Designing a nanobody against a barstar domain

A tyrosine on a loop of the target stands out in this binding site, with several nanobody side chains gathered around it and acidic residues nearby. The target is a barstar (barnase inhibitor) domain-containing protein from Sphingomonadales. All structures and binding effects here are computed and would need experimental confirmation.

Target sequence: MHTLKLDGSCWSSKEDFYDALAATLGSFSGHGRNADAFLETMVYYLHLNTIQPPYVVVVEDAPKALLPFLHDFASWVAEARQDRIDDPDWGEDIEVAVRVE

Starting nanobody: DVQLVESGGGLVQAGGSLRLSCAASGFTLSKALMYWGRQAPGKGREWVSGILSNSDGAAYASSVKGRFTISRDNAKNTLYLQMNNLKPEDTALYYCAKLEFSTGDGSTFSLSKYWGQGTQVTVSS

Here is the predicted structure of the unmutated complex.
Amino acid sequence: MHTLKLDGSCWSSKEDFYDALAATLGSFSGHGRNADAFLETMVYYLHLNTIQPPYVVVVEDAPKALLPFLHDFASWVAEARQDRIDDPDWGEDIEVAVRVE
Amino acid sequence: DVQLVESGGGLVQAGGSLRLSCAASGFTLSKALMYWGRQAPGKGREWVSGILSNSDGAAYASSVKGRFTISRDNAKNTLYLQMNNLKPEDTALYYCAKLEFSTGDGSTFSLSKYWGQGTQVTVSS
Repeated sequence: MHTLKLDGSCWSSKEDFYDALAATLGSFSGHGRNADAFLETMVYYLHLNTIQPPYVVVVEDAPKALLPFLHDFASWVAEARQDRIDDPDWGEDIEVAVRVE
Repeated sequence: DVQLVESGGGLVQAGGSLRLSCAASGFTLSKALMYWGRQAPGKGREWVSGILSNSDGAAYASSVKGRFTISRDNAKNTLYLQMNNLKPEDTALYYCAKLEFSTGDGSTFSLSKYWGQGTQVTVSS
């Protein structure tokens, strides 16, 4: 289990989070900077990121204005993970999570 | 209305090749996570190959890697699976599928999945 810590203290936008996330996961060149793109590579096509499960991304000290979005993103990863477990095409649990502290 | 229509299946000898097509309508194929799955008689469903939304990223099950190639033609809104060096164990109903996340501008998550009816591939020894 890898704990991947992101320091959000200087972020001003969602794009700052996505850039930090892409950097820490080692996402491929051209990776989209949006929630749907990260759900595709964090939960389904895992090998397009350098960092492989199991891991948890821990977001620290993010601006108050970004917290609702960050909590939503964490929820979306958890929901997509559950949907993968329940999907007869995919089936395996992959241990990825996002935590906002 | 979302529709996925597969074609190109048939009977082929082991070692042969087939190219499957999946014609999509009701959505822009390049904006969805698209994949091919298959189901052999009396077996569970198996993911075969997929391609990312809005990128060139493609993935393959280990059993087909090196033999199958997924691709898409955005102008024709069509997904392809080139299958080479076919083996009897590749015999199955092949279907294309779409996954669509709805996280865009809202706080509500939804995941929709659509499947085509499939095209039969039979590989004789």

Numbering runs sequentially along each chain, without an antibody scheme, making that target tyrosine Tyr45. Substitutions are always in the binder, and each trial modifies and is compared with the working design, the best so far.

Trial 1. Problem: In CDR2, Ser53 hydrogen-bonds to target Glu40, while Gly50 and Ser55 graze target Tyr45 and Phe28. Is complex formation favoured or disfavoured by Gly50Ser, Ser53Thr and Ser55Tyr together? Solution: Disfavoured, in the prediction. No reliable binding arrangement emerges, so contacts cannot identify a culprit.

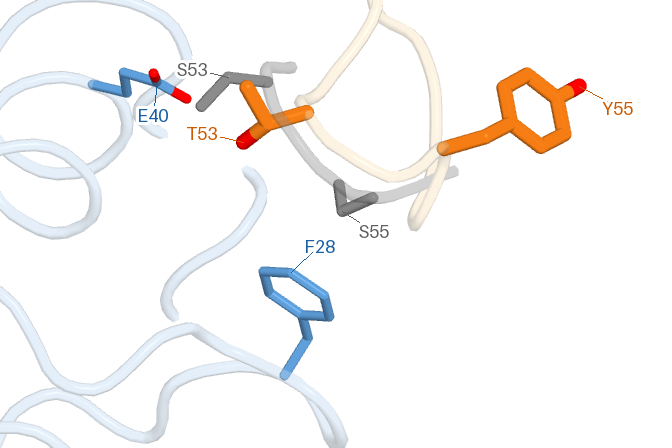
Ser55Tyr and Ser53Thr, laid onto the earlier pose near target Phe28 and Glu40, with old side chains gray, new ones orange and target residues blue. In every panel, a dashed line is a polar contact in that particular model; the text counts only contacts that most of the models share.

Trial 2. Problem: Say we engineer Gly106Asp into CDR3, where the glycine brushes target Trp76. Gain, loss, or no real change in binding? Solution: No real change is predicted. The aspartate finds no lasting partner and is not kept.

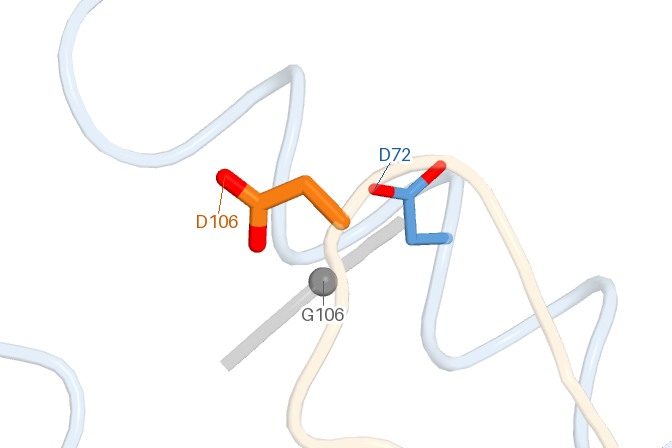
Gly106Asp, shown with target Asp72.

Trial 3. Problem: Phe109 in CDR3 rests against target Leu39, Trp76, Glu79 and Ala80. Is Phe109Tyr likely to strengthen binding? Solution: Yes, a gain is predicted, and Tyr109 joins the working design. The ring trades target Leu39 for Asp83, to which it also hydrogen-bonds, and binder Lys113 gains a salt bridge to target Asp89. The hydroxyl probably suits the acidic rim of this hydrophobic patch.

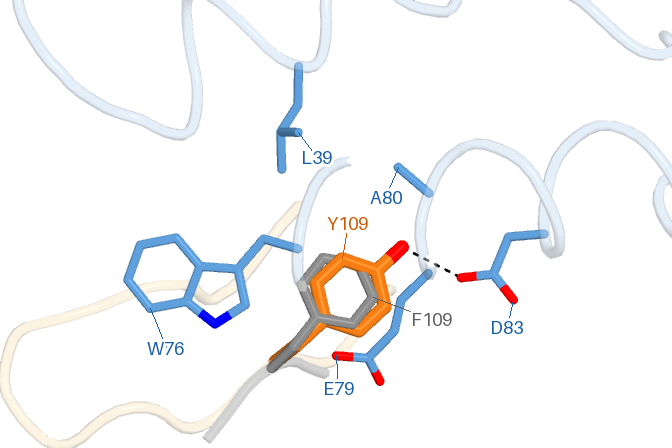
Phe109Tyr among target Leu39, Trp76, Glu79, Ala80 and Asp83.

Trial 4. Problem: Ser102 in CDR3 just reaches target Asp36. Does Ser102Arg favour or disfavour complex formation? Solution: Neither, as modelled. Despite its opposite charge, arginine forms no salt bridge with that aspartate, and serine stays.

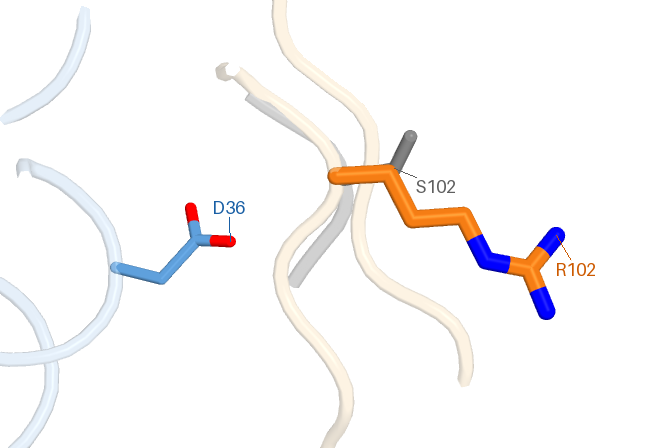
Ser102Arg beside target Asp36.

Trial 5. Problem: In CDR2, Ile51 hydrogen-bonds through its backbone to target Tyr45, and Ser53 bonds to target Glu40; Tyr109 in CDR3 bonds to target Asp83. Say we combine Ile51Val, Ser53Gly and Tyr109Phe. Gain, loss, or no real change? Solution: No real change is computed, and none is kept. Of those bonds, only a backbone bond to Glu40 survives. Binder Asn54 may compensate through new contacts with target Asp36, Ala37 and Glu40.

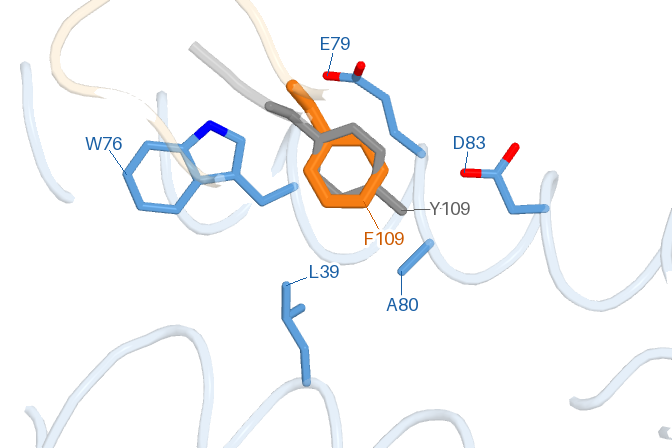
Tyr109Phe among target Leu39, Trp76, Glu79, Ala80 and Asp83.

Trial 6. Problem: Binder Gly50 skims target Tyr45, binder Tyr109 lies along the target's Trp76 helix, and binder Lys113 pairs with target Asp87 and Asp89. Are Gly50Glu, Tyr109Arg and Lys113Ser together likely to strengthen binding? Solution: No, predicted binding is far weaker, with no dependable placement. Losing both a ring and salt bridges may hurt, as may crowding Tyr45, but these effects cannot be separated.

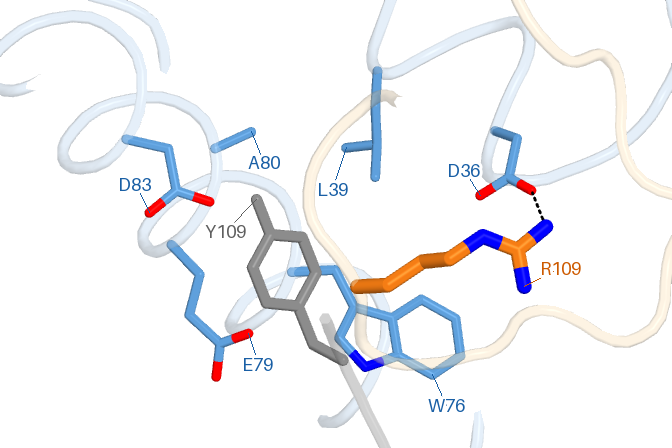
Tyr109Arg with target Asp36, Leu39, Trp76, Glu79, Ala80 and Asp83.

Trial 7. Problem: Ala58 in CDR2 grazes target His47 and Leu48. In CDR3, Gly106 has no steady partner and Lys113 pairs with target Asp87 and Asp89. Is complex formation favoured or disfavoured by Ala58Thr, Gly106Asp and Lys113Arg? Solution: Favoured, by prediction, and all three are carried forward. Arg113 pairs with target Asp87 and bonds to the backbone of target Asp83, while Thr58 and Asp106 make little or no contact. Binder Ser107 and Trp115 gain hydrogen bonds to target Asp72 and Asp89, respectively. No single substitution can claim the credit.

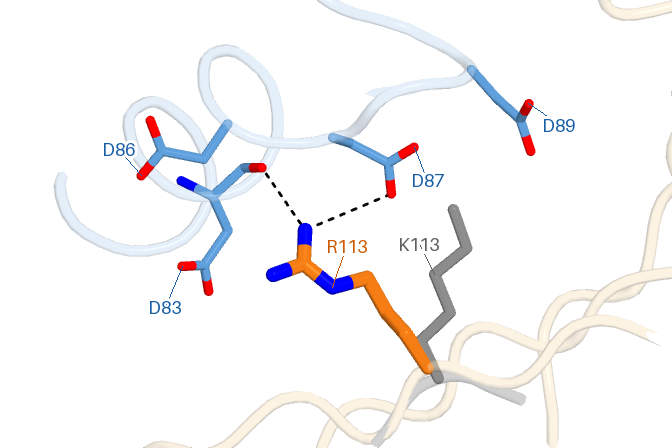
Lys113Arg near target Asp83, Asp86, Asp87 and Asp89.

Trial 8. Problem: Thr103 in CDR3 hydrogen-bonds to target Asp36 and leans on target Trp76. Say we introduce Thr103Tyr. Gain, loss, or no real change? Solution: No real change is predicted, so threonine stays. Tyrosine keeps both contacts and adds target Ala35 and Leu39, apparently without net benefit.

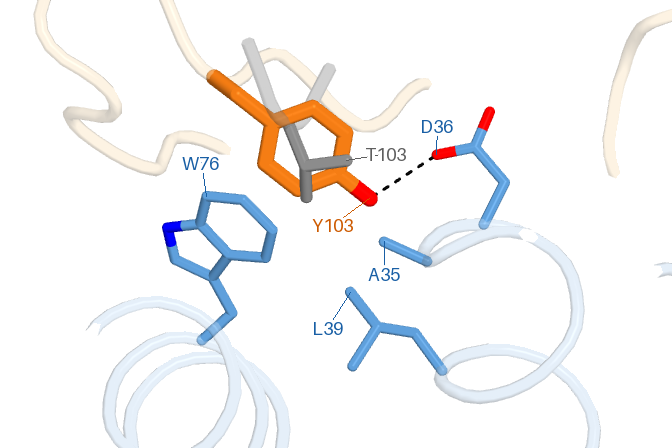
Thr103Tyr with target Ala35, Asp36, Leu39 and Trp76.

Trial 9. Problem: Ser112 in CDR3 makes no consistent contact with the target. Is Ser112Thr likely to strengthen binding? Solution: No, it is predicted to weaken it. Threonine has no steady partner either, so contacts leave this loss unexplained.

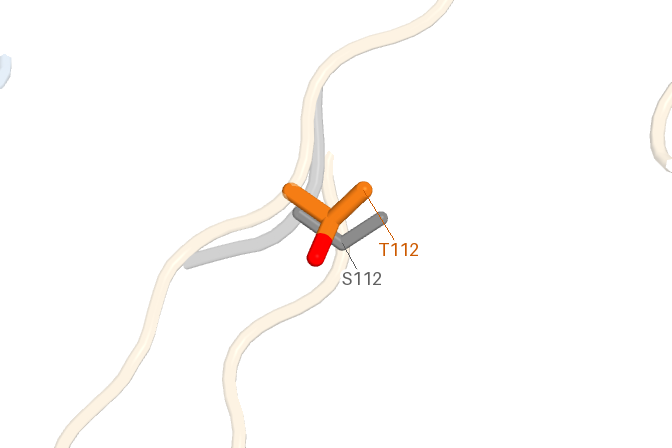
Ser112Thr, with no target residue close enough to draw.

Trial 10. Problem: Arg113 in CDR3 holds target Asp87 and the backbone of target Asp83. Does Arg113Glu favour or disfavour complex formation? Solution: It is disfavoured in the model. Both interactions vanish, and glutamate sets a negative charge beside Asp87, which probably repels it.

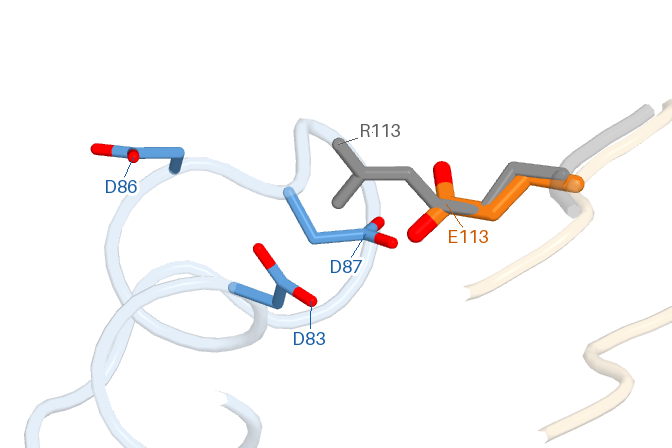
Arg113Glu near target Asp83, Asp86 and Asp87.

Trial 11. Problem: Say that same arginine, still engaging target Asp83 and Asp87, undergoes Arg113Lys. Gain, loss, or no real change? Solution: No real change is computed, and arginine stays. Lysine loses the backbone bond but keeps the salt bridge, suggesting that positive charge matters more than which residue supplies it.

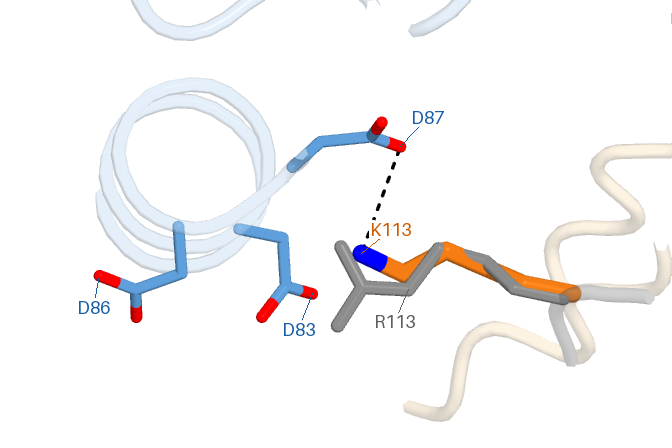
Arg113Lys near target Asp83, Asp86 and Asp87.

Trial 12. Problem: The backbone of Thr108 in CDR3 hydrogen-bonds to target Trp76. Is Thr108Ser likely to strengthen binding? Solution: No, the prediction is neutral, and threonine remains. Serine only brushes the tryptophan, so neither the methyl group nor that bond seems decisive.

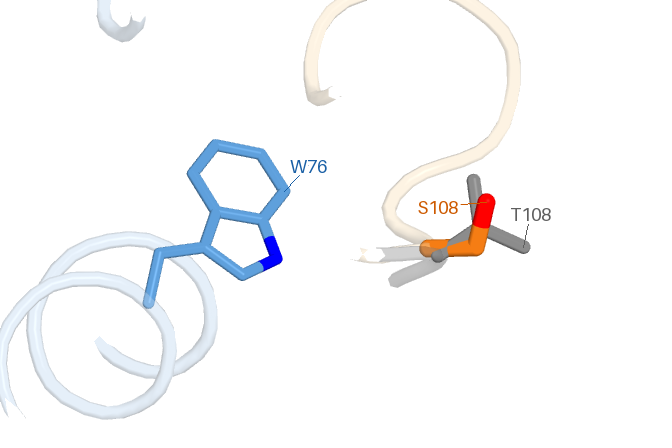
Thr108Ser beside target Trp76.

Trial 13. Problem: Leu111 in CDR3 sits against target Asp83. Is complex formation favoured or disfavoured by Leu111Arg? Solution: Strongly disfavoured, as computed. The new arginine forms salt bridges with target Asp83 and Asp87, while binder Arg113 exchanges its backbone bond for a bridge to target Asp89. These contacts hardly explain the loss; perhaps stripping water from the charges costs more than pairing repays.

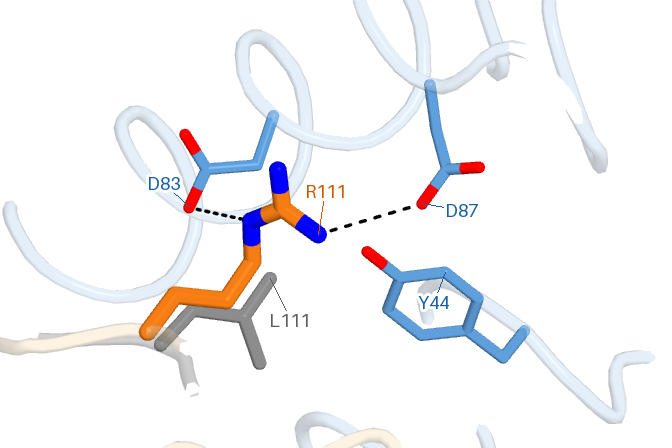
Leu111Arg with target Tyr44, Asp83 and Asp87.

Trial 14. Problem: Ser107 in CDR3 hydrogen-bonds to target Asp72 and, through its backbone, to target Trp76. Say we make Ser107Gly. Gain, loss, or no real change? Solution: A predicted gain, and Gly107 enters the working design. The Asp72 bond goes, the Trp76 bond stays, and binder Arg113 swaps its backbone bond for a salt bridge to target Asp89. Glycine may let the loop turn with less strain.

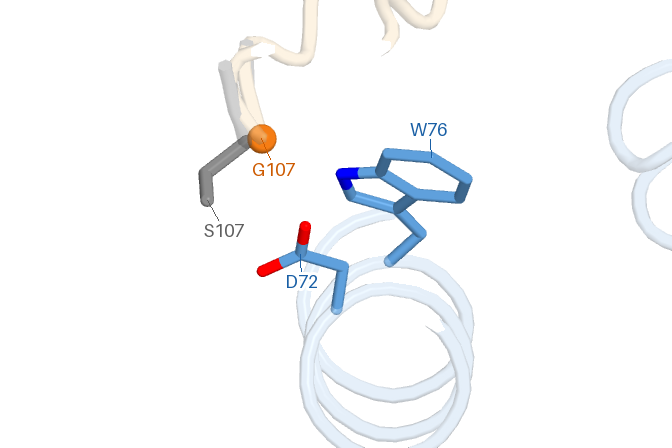
Ser107Gly with target Asp72 and Trp76.

Trial 15. Problem: Leu33 in CDR1 nestles against target Glu40 and Tyr45. Is Leu33Phe likely to strengthen binding? Solution: No, it is expected to weaken it greatly. The ring adds contact with target Tyr44, but binder Phe101 leaves target Ala80, and binder Arg113 shifts away from target Asp89. The added bulk may disturb the seating of CDR3.

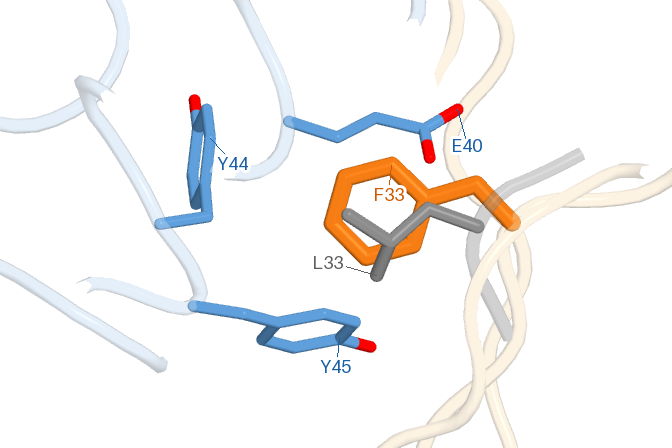
Leu33Phe with target Glu40, Tyr44 and Tyr45.

Trial 16. Problem: Leu99 in CDR3 presses on target Tyr44. Does Leu99Phe favour or disfavour complex formation? Solution: The prediction strongly disfavours it. Phenylalanine additionally reaches target Asp87 and Trp90, yet binder Phe101 and Arg113 again lose target Ala80 and Asp89. The ring may wedge apart surfaces that already fit.

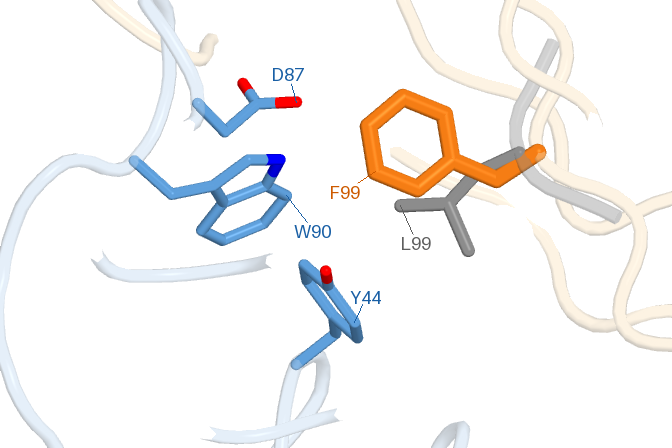
Leu99Phe with target Tyr44, Asp87 and Trp90.

Trial 17. Problem: Leu52 in CDR2 is surrounded by target Phe28, Glu40, Thr41, Tyr45 and Leu48. Say we engineer Leu52Phe. Gain, loss, or no real change? Solution: A large predicted loss. The ring keeps the same neighbours, but despite some new contacts elsewhere, binder Trp47 and Ala59 leave target Tyr45, and binder Phe101 leaves target Ala80. This pocket seems sized for leucine.

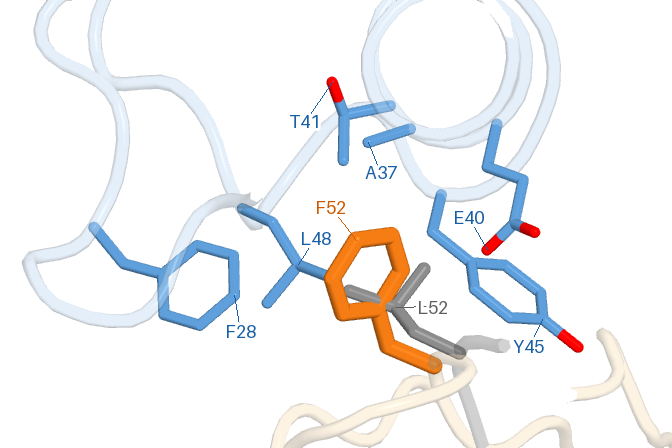
Leu52Phe among target Phe28, Ala37, Glu40, Thr41, Tyr45 and Leu48.

The best design overall is the working design from trial 14. It carries Ala58Thr, Gly106Asp, Ser107Gly, Phe109Tyr and Lys113Arg, and is predicted to bind far better than the start.

Final sequence: DVQLVESGGGLVQAGGSLRLSCAASGFTLSKALMYWGRQAPGKGREWVSGILSNSDGTAYASSVKGRFTISRDNAKNTLYLQMNNLKPEDTALYYCAKLEFSTGDDGTYSLSRYWGQGTQVTVSS

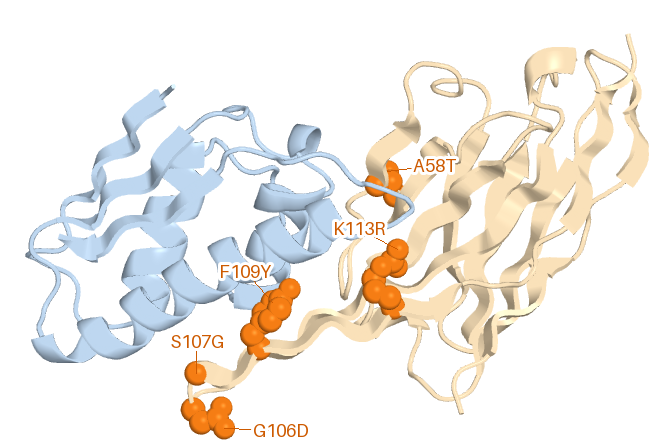
The whole final complex, with the target pale blue, the binder pale orange and side chains that differ from the start as orange spheres.

What, then, does this target want? Around target Tyr44 and Tyr45, the predictions favour leucine over phenylalanine at binder positions 33, 52 and 99, with binder Trp47 and Phe101 supplying aromatic packing. Along the helix bearing target Trp76, they favour glycine at binder position 107 and tyrosine at 109, whose hydroxyl can reach target Asp83. Facing target Asp87 and Asp89, they favour a positive side chain at binder position 113, while binder Tyr35, Arg45, Tyr95 and Trp115, none tested by substitution, also engage Asp89.

The predictions argue against enlarging the three leucines, putting negative charge at binder position 113, or introducing arginine at 111 or threonine at 112. They favour preserving a close fit over simply adding contacts, even salt bridges to this acidic surface.